# Mutating an antibody Fv against a RecA-dependent nuclease

The target was the recombination enhancement RecA-dependent nuclease: MRKDEKEHIEKVVSLGCIVCSGWGIQDSPAEAHHIGNGTMGKKASNFEVIPLCPAHHRLGGYGVAVHAGRKAFESAYGTERELLEIVLEKINE

The starting binder was an antibody Fv: VH: QVQLVQSGAEVKKPGSSVKVSCKASGYNFGFLIISWVRQAPGQGLEYLGIIVAGRDITNYNEKFKGRVTITADKSTSTAYMELSSLRSEDTAVYYCAREEITFTSASGVLPVWGQGTMVTVSS VL: DVVMTQSPLSLPVTLGQPASISCRSSQSLLDSDGNTVLYWFQQRPGQSPRRLIYEVSNRDSGVPDRFSGSGSGTDFTLKISRVEAEDVGVYYCMQSVQSPMTFGQGTKLEIK

This is the structural model for those sequences.
Amino acid sequence: MRKDEKEHIEKVVSLGCIVCSGWGIQDSPAEAHHIGNGTMGKKASNFEVIPLCPAHHRLGGYGVAVHAGRKAFESAYGTERELLEIVLEKINE
Amino acid sequence: QVQLVQSGAEVKKPGSSVKVSCKASGYNFGFLIISWVRQAPGQGLEYLGIIVAGRDITNYNEKFKGRVTITADKSTSTAYMELSSLRSEDTAVYYCAREEITFTSASGVLPVWGQGTMVTVSS
Amino acid sequence: DVVMTQSPLSLPVTLGQPASISCRSSQSLLDSDGNTVLYWFQQRPGQSPRRLIYEVSNRDSGVPDRFSGSGSGTDFTLKISRVEAEDVGVYYCMQSVQSPMTFGQGTKLEIK
């Protein structure tokens, strides 16, 4: 991983979970989730990451965790692209 | 160093319930994440579910058909697992394990385990 | 659920000899972040499970370098280059690509 990619990911995760934030819960520790680009099994770039707590990232089950079902997650919280736009706006403020 | 200390062994009758506690100590990132796993005598490991304390997010293995309830008290860093309508097949050691938050999710999966709690359901 | 299948289930080994444990998954363990989320746990007699290896091949802190993990796709291996008496126990693979997390049946390693 290049230095600029690592610095970007660190900045993104420092925002805290973007889903918890939308529910008024600030500073939830987050992991980086690489958003999909429509190609199964292909990871998006390290500049296309959103910050999710472990529950919303991988552990929270169907309709809560993006890993448990992307469409259900997006139906509940917004698309990965919409969330990414919010994240990129926040880190460039 | 992180440690998980569980409540003591229990002997229960079929049809009753058991509630096992798991107290976490050590470093904390501001919320408690606890998974529960069991092991019947001479058998393998079986995942029960998880709680993210302070968010009231739980996720259960559907196999337990709503008999499992996981709760937590973030102020005391303690998680609880309650299993209802006990059967002899529920005789097992019940483990809690802590999820850790890492910037890569792969290294945070179940690195720390409690000592286990034996639950015996006598038929 | 993702099915994790280990072989062998019983593994008697002479001290100082290598050991190899296979784990196969019913589907790819590659997650959307590009991680292959396959884990190995050791359970010594009378003890709690201990994580040995995360993400196929990464040893946890304090795990001897005689332990190594490898594999890709659906096919994974844990190797012990020279078995020691303290290695006796049951070894489990586990996946975290899909809820619920699931374990292999376990491989009981014994010194013969």

Residues are numbered sequentially along each chain, not by an antibody convention. All structures and changes in binding were predicted by computation, and none was confirmed by measurement.

The heavy chain covered a largely nonpolar surface formed by target Ile25, Pro29, Pro54, Ala55 and Leu59. Beside it, heavy Glu99 formed a salt bridge with target Arg58. The first complementarity-determining region of the light chain, CDR-L1, met a more polar patch containing target His34, His57 and His67. Each variant was compared with the parent sequence, meaning the best design up to that point.

## 1. Heavy Ile50 and Thr102

Arginine in place of heavy Ile50 and phenylalanine in place of heavy Thr102 were evaluated together, and the prediction was strongly unfavorable. In the parent sequence, Ile50 of CDR-H2 rested against target Leu59, while Thr102 of CDR-H3 only grazed target Glu31. The variant could not be placed reliably on the target. A charged side chain facing leucine was a plausible cause, although the phenylalanine may also have contributed.

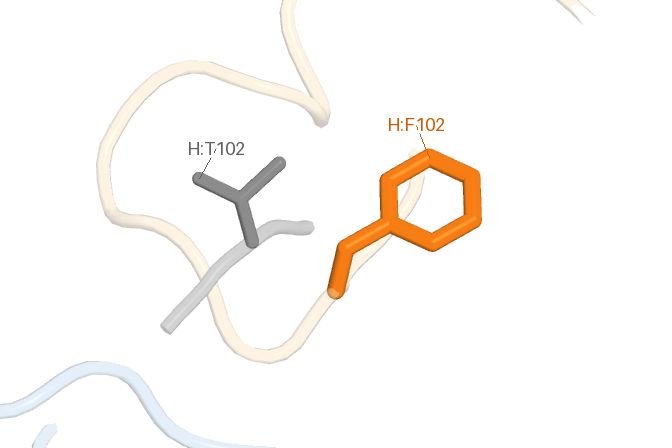
Phenylalanine in place of heavy Thr102, with no target residue near enough to draw; close-ups show old side chains in gray, new ones in orange and target residues in blue. Only one of the repeated predictions is pictured each time, with dashes for its possible hydrogen bonds; some don't hold up in repeat predictions, and the text doesn't count them.

## 2. Heavy Phe31

When introduced into CDR-H1, aspartate in place of heavy Phe31 improved predicted binding. The phenylalanine had lain against target Ser28 and Pro29, whereas aspartate only brushed Pro29. Reduced contact does not itself explain a gain, but a small polar residue may have suited the edge of this target loop better than a large ring. The variant became the parent sequence.

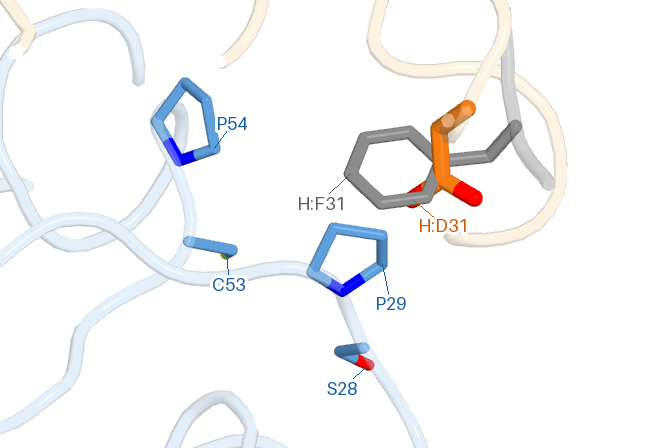
Aspartate in place of heavy Phe31, with target Ser28, Pro29, Cys53 and Pro54.

## 3. Heavy Gly30 and Gly54

The variant with lysine in place of heavy Gly30 and leucine in place of heavy Gly54 was predicted to bind better than the parent sequence. Lys30 packed against target Pro29, which glycine had scarcely reached. Leu54 met target Ser28 from a position that had made no steady contact, although heavy Arg55 lost its hydrogen bond to that serine.

Leucine and the hydrocarbon stem of lysine both offer packing surface that glycine lacks, which probably outweighed the lost bond. Their separate contributions were not established, and both were carried forward.

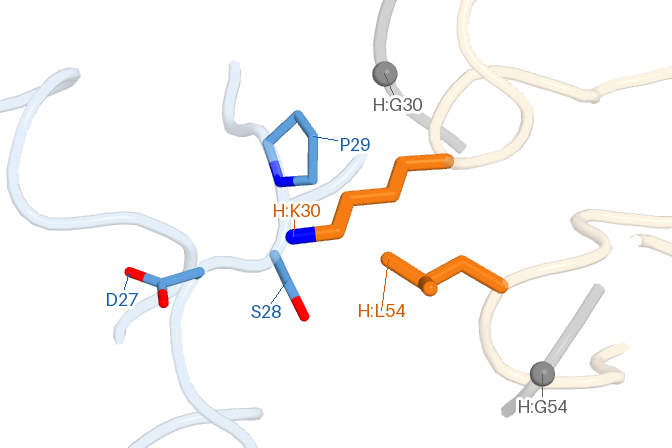
Lysine in place of heavy Gly30 and leucine in place of heavy Gly54, with target Asp27, Ser28 and Pro29.

## 4. Heavy Glu99

Leucine in place of heavy Glu99 was assessed, and its computed effect on binding was highly unfavorable. This CDR-H3 glutamate had paired with target Arg58 while packing against target Leu59. No dependable model of the new complex emerged. Leucine can supply nonpolar contact but cannot balance an arginine's charge, so loss of the salt bridge was the likely cause. Glu99 was retained.

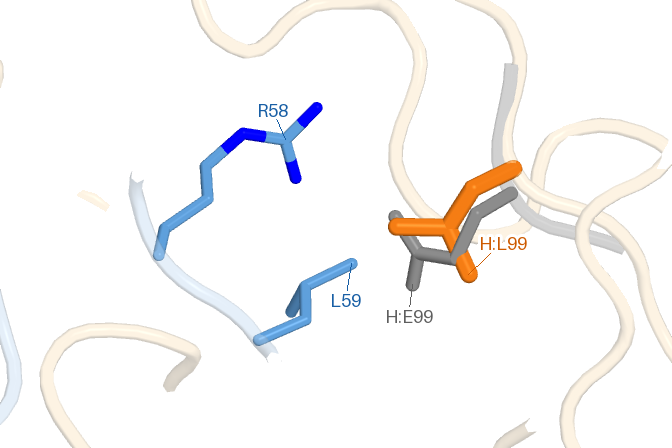
Leucine in place of heavy Glu99, with target Arg58 and Leu59.

## 5. Heavy Glu100

Introducing tyrosine in place of heavy Glu100 impaired predicted binding. The glutamate had made only marginal contact with target Glu31 and Arg58. The tyrosine's backbone formed a hydrogen bond to Arg58, and light Asp33 gained one to target His33, but heavy Glu99 no longer packed against target Leu59. That loss, or the removal of negative charge near the arginine, may have cost more than the new bonds returned. The mutation was not kept.

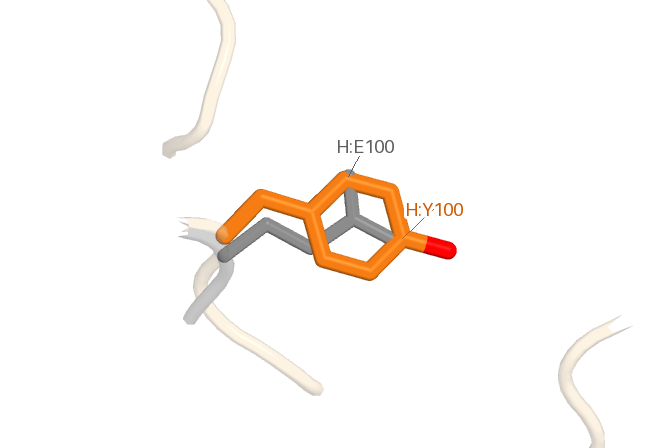
Tyrosine in place of heavy Glu100, with no target residue near enough to draw.

## 6. Light Asp33 and Met101

With tyrosine in place of light Asp33 and lysine in place of light Met101, the variant was a far worse predicted binder than the parent sequence. Asp33 had formed hydrogen bonds to the backbone of target His34 and the side chains of target His34, His57 and His67. Tyrosine instead lay against target His33, Ile35, Gly36 and His67 and bonded to target Arg70 and Glu80. Light Asp31 and Ser32 also lost their hold on target His67.

At light position 101, both methionine and lysine only skimmed target Leu59. Disruption of the histidine network therefore seemed the likelier explanation, though a cost from the new charge could not be excluded.

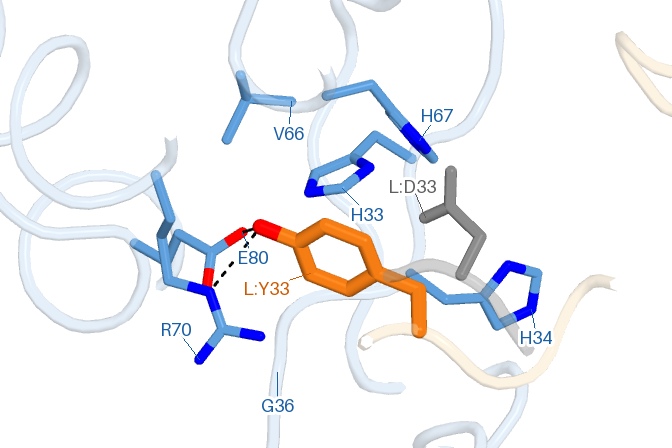
Tyrosine in place of light Asp33, with the old binder laid onto the new pose, near target His33, His34, His67, Arg70 and Glu80.

## 7. Heavy Asp31 and light Ser32

Tyrosine in place of heavy Asp31 was evaluated with glycine in place of light Ser32, and the prediction was unfavorable. The tyrosine packed against target Pro29 and bonded to the backbone of target Asp27, while heavy Arg55 exchanged contact with target Cys20 for target Trp23. Glycine, lacking a hydroxyl, gave up the serine's hydrogen bond to target His67. Either that loss or the return of a ring at heavy position 31 could have been responsible, and neither mutation was kept.

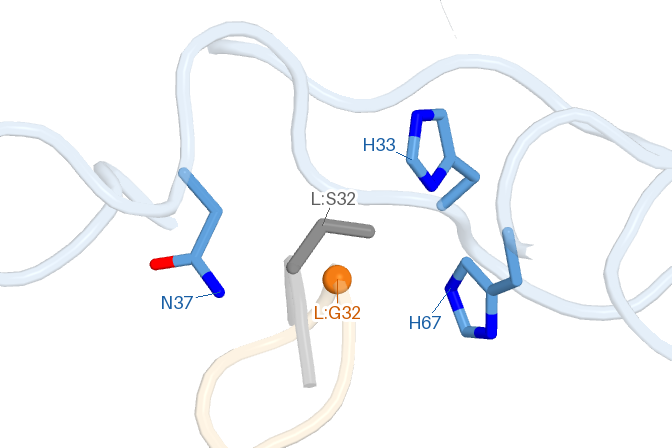
Glycine in place of light Ser32, with target His33, Asn37 and His67.

## 8. Light Ser32

When introduced alone, lysine in place of light Ser32 weakened modelled binding. Lysine lay against target His67 but did not reproduce the serine's hydrogen bond to it. This suggested that a short hydroxyl side chain, placed to meet the histidine ring, was worth more than packing by a long, flexible one. Serine stayed.

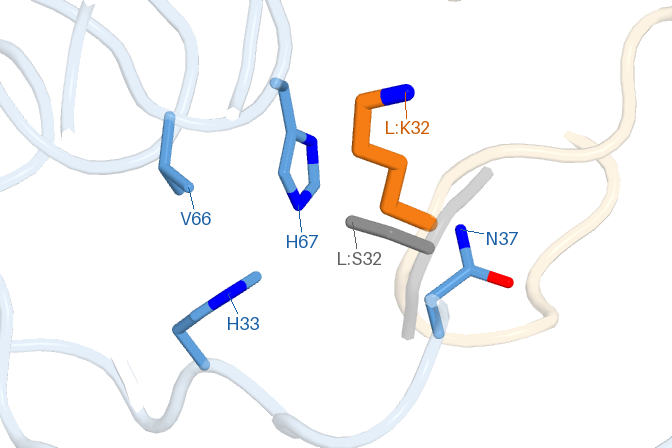
Lysine in place of light Ser32, with target His33, Asn37, Val66 and His67.

## 9. Heavy Asp31 and light Asp33

The variant carrying methionine in place of heavy Asp31 and tyrosine in place of light Asp33 was predicted to bind far worse than the parent sequence. Its position on the target was too uncertain for contacts to be assigned. Heavy Asp31 had hardly touched target Pro29, whereas light Asp33 had been central to the bonds with the target histidines. Losing those bonds probably mattered, but added bulk at heavy position 31 may have mattered too.

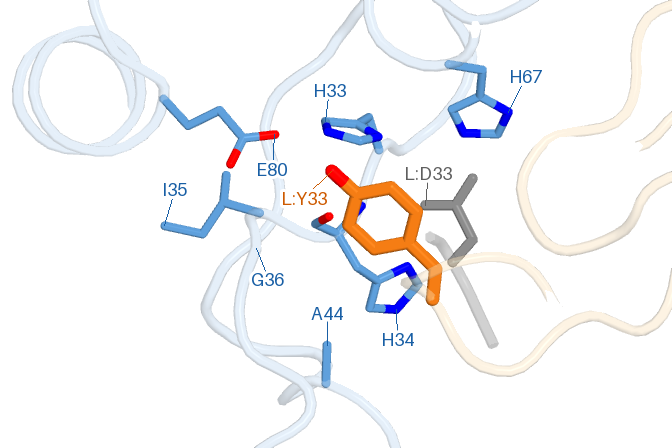
Tyrosine in place of light Asp33, with the variant laid onto the earlier design's pose, near target His33, His34, His67 and Glu80.

## 10. Heavy Ile33 and light Asp33

Tyrosine in place of heavy Ile33 and threonine in place of light Asp33 were assessed together, and the computed effect was strongly unfavorable. No reliable complex was obtained. Tyrosine may have been too large for the space where Ile33 met target Pro54. Threonine, though small and polar, lacks the carboxylate with which aspartate can accept hydrogen bonds from several directions. The two effects could not be separated, and the parent sequence stood.

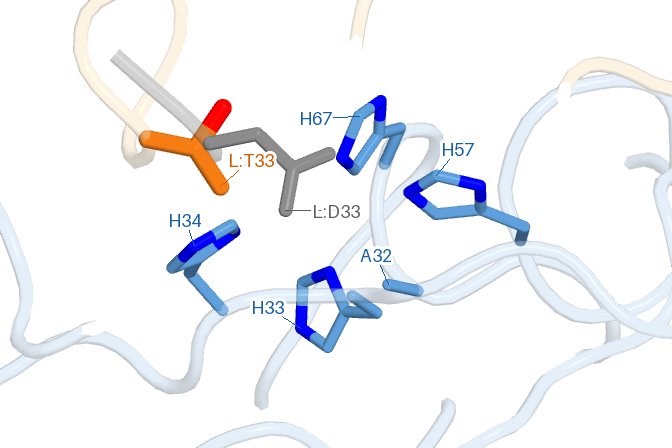
Threonine in place of light Asp33, with target Ala32, His33, His34, His57 and His67.

## 11. Light Asp31 and Ser32

Introducing asparagine in place of light Asp31 and arginine in place of light Ser32 impaired predicted binding. Asparagine preserved the packing against target His67. Arginine reached target His33, His67 and Arg70, but it lost the serine's hydrogen bond and brought its positive charge close to that of Arg70. The missing bond and the repulsion were both plausible causes, as was removal of the aspartate's negative charge.

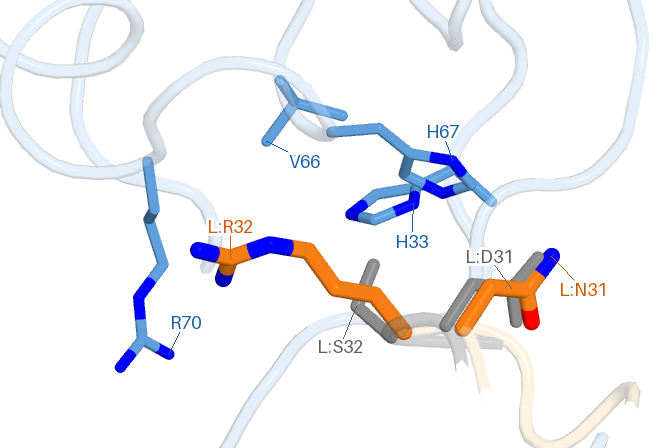
Arginine in place of light Ser32 and asparagine in place of light Asp31, with target His33, Val66, His67 and Arg70.

## 12. Heavy Val52 and Leu54

With methionine in place of heavy Val52 and glutamine in place of heavy Leu54, the variant was predicted to bind about as well as the parent sequence. Methionine covered target Ala55 and Leu59 as valine had. Glutamine made only glancing contact with target Ser28 and Pro29, where leucine had packed against Ser28. Both positions may have been tolerant, or opposing effects may have cancelled. The parent sequence was kept.

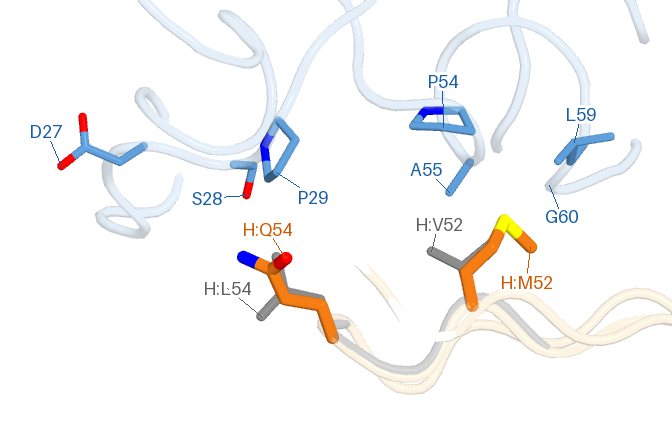
Methionine in place of heavy Val52 and glutamine in place of heavy Leu54, with target residues including Ser28, Pro29, Ala55 and Leu59.

## 13. Heavy Ile50

Tryptophan in place of heavy Ile50 was evaluated, and the prediction was highly unfavorable. The isoleucine had packed against target Leu59, and the variant gave no trustworthy binding arrangement. Tryptophan is also hydrophobic, so size or shape was the probable difficulty. Together with the arginine in variant 1, this suggested limited room at heavy position 50.

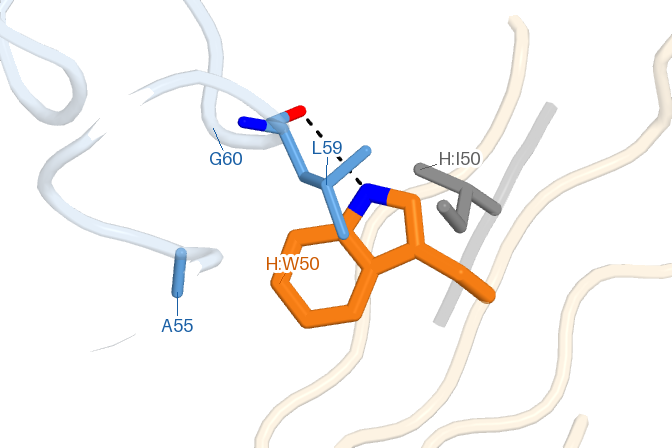
Tryptophan in place of heavy Ile50, with target Ala55, Leu59 and Gly60.

## 14. Heavy Asp31

When introduced into the parent sequence, tryptophan in place of heavy Asp31 greatly weakened predicted binding. Its ring lay against target Ser28 and Pro29, much as the original phenylalanine had. Meanwhile heavy Leu54 lost its packing with target Ser28, and heavy Arg55 with target Cys20. A bulky residue here apparently disturbed neighboring contacts. A preference for a smaller side chain also fitted the results with phenylalanine, tyrosine and methionine, although the last two came with other mutations.

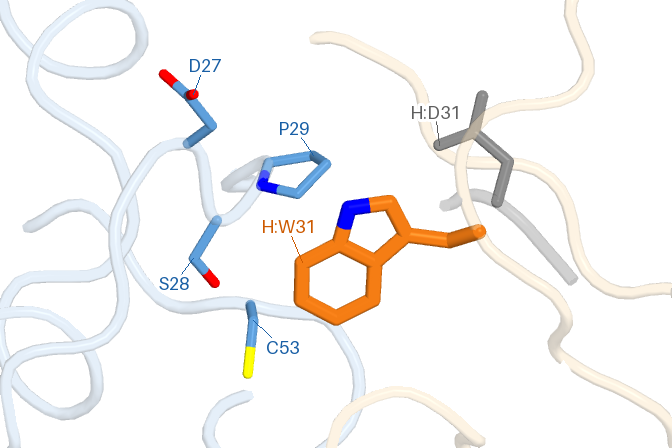
Tryptophan in place of heavy Asp31, with target Asp27, Ser28, Pro29 and Cys53.

## 15. Heavy Arg55

The variant with tyrosine in place of heavy Arg55 was a worse predicted binder than the parent sequence. Tyrosine kept the contacts with target Cys20 and Ile25 and added target Ser28 and Cys53, but heavy Leu54 no longer packed against Ser28. The ring may have competed with its neighbor for the same surface, or the arginine's charge may have been useful. Arg55 remained.

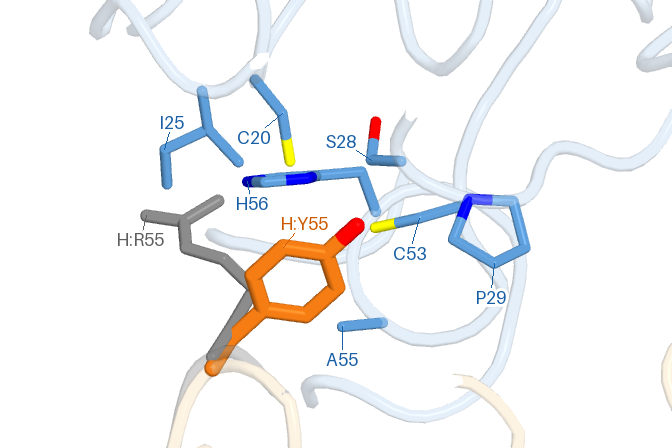
Tyrosine in place of heavy Arg55, with target residues including Cys20, Ile25, Ser28 and Cys53.

## 16. Heavy Phe103 and light Met101

Threonine in place of heavy Phe103 and phenylalanine in place of light Met101 were evaluated together, and the predicted effect was favorable. Heavy residue 103 still packed against target Val13 and kept its backbone hydrogen bond to the backbone of target Ala32. Light residue 101 still only grazed target Leu59.

The contacts thus did not explain the gain. Threonine favors extended backbones and might have suited pairing with the target strand, but neither mutation was tested alone. Both entered the parent sequence.

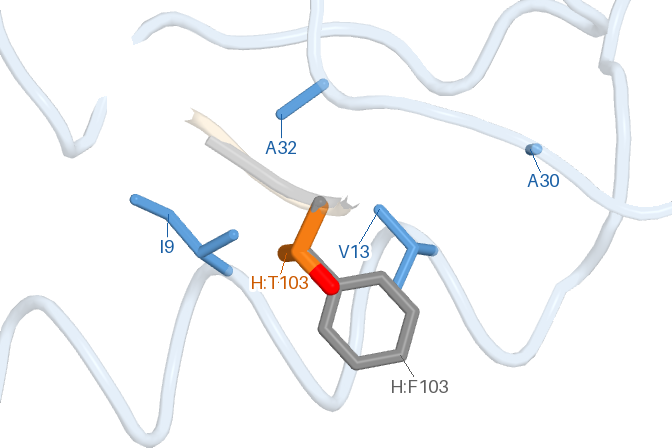
Threonine in place of heavy Phe103, with target Ile9, Val13, Ala30 and Ala32.

## 17. Heavy Ile101

Introducing tryptophan in place of heavy Ile101 severely impaired modelled binding. Isoleucine had fitted against target Pro29, Glu31 and Pro54. Tryptophan still met the prolines but traded Glu31 for target Ala30, bonding to its backbone, while heavy Glu100 lost a backbone hydrogen bond to target Arg58. The larger ring probably shifted CDR-H3, and the mutation was not kept.

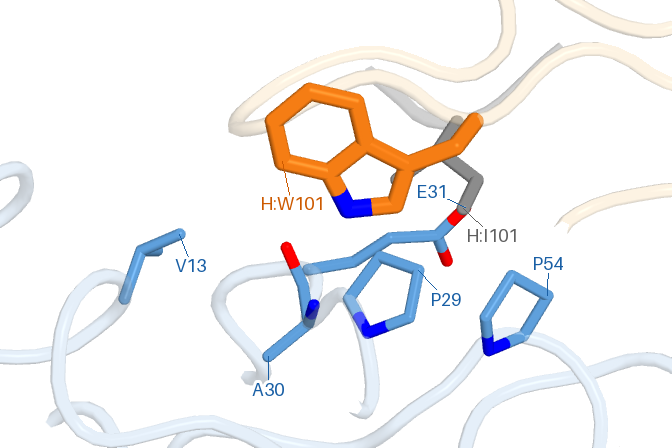
Tryptophan in place of heavy Ile101, with target Val13, Pro29, Ala30, Glu31 and Pro54.

## The final design and the target's preferences

The best design overall was variant 16: VH: QVQLVQSGAEVKKPGSSVKVSCKASGYNFKDLIISWVRQAPGQGLEYLGIIVALRDITNYNEKFKGRVTITADKSTSTAYMELSSLRSEDTAVYYCAREEITTTSASGVLPVWGQGTMVTVSS VL: DVVMTQSPLSLPVTLGQPASISCRSSQSLLDSDGNTVLYWFQQRPGQSPRRLIYEVSNRDSGVPDRFSGSGSGTDFTLKISRVEAEDVGVYYCMQSVQSPFTFGQGTKLEIK

It carried heavy Lys30, Asp31, Leu54 and Thr103 together with light Phe101. It was predicted to bind far better than the starting Fv, and its interface was modelled with confidence.

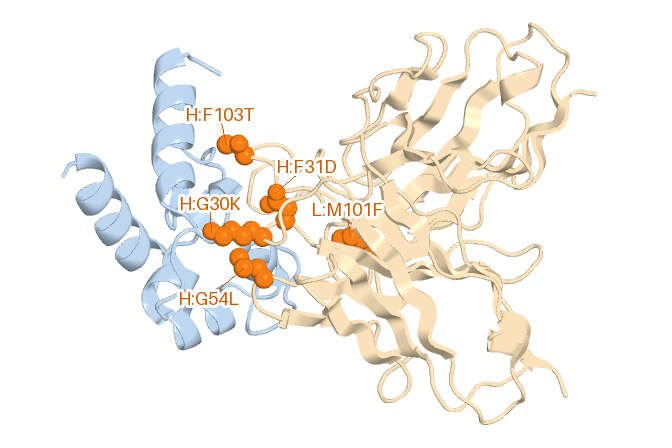
The whole final complex, with the target in pale blue, the binder in pale orange and the side chains that differ from the start as orange spheres.

The predictions favored acidic anchors on both chains: heavy Glu99 against target Arg58, and light Asp33 among target His34, His57 and His67, although Asp33 was only ever replaced alongside another mutation. Next to it, they favored a small hydrogen-bonding serine at light position 32.

For the nonpolar surface, they favored aliphatic side chains of moderate size, with heavy Ile50 on target Leu59, heavy Ile101 against target Pro29 and Pro54 and, less certainly, heavy Ile33 on Pro54. Along the target loop from Ile25 to Pro29, the preferred combination was heavy Lys30, Leu54 and Arg55 with a small polar residue at heavy position 31.

The predictions argued against removing the acidic anchors, placing long basic residues at light position 32, or putting large aromatic rings at heavy positions 31, 50, 55, 100 and 101, even where a ring made new contacts of its own.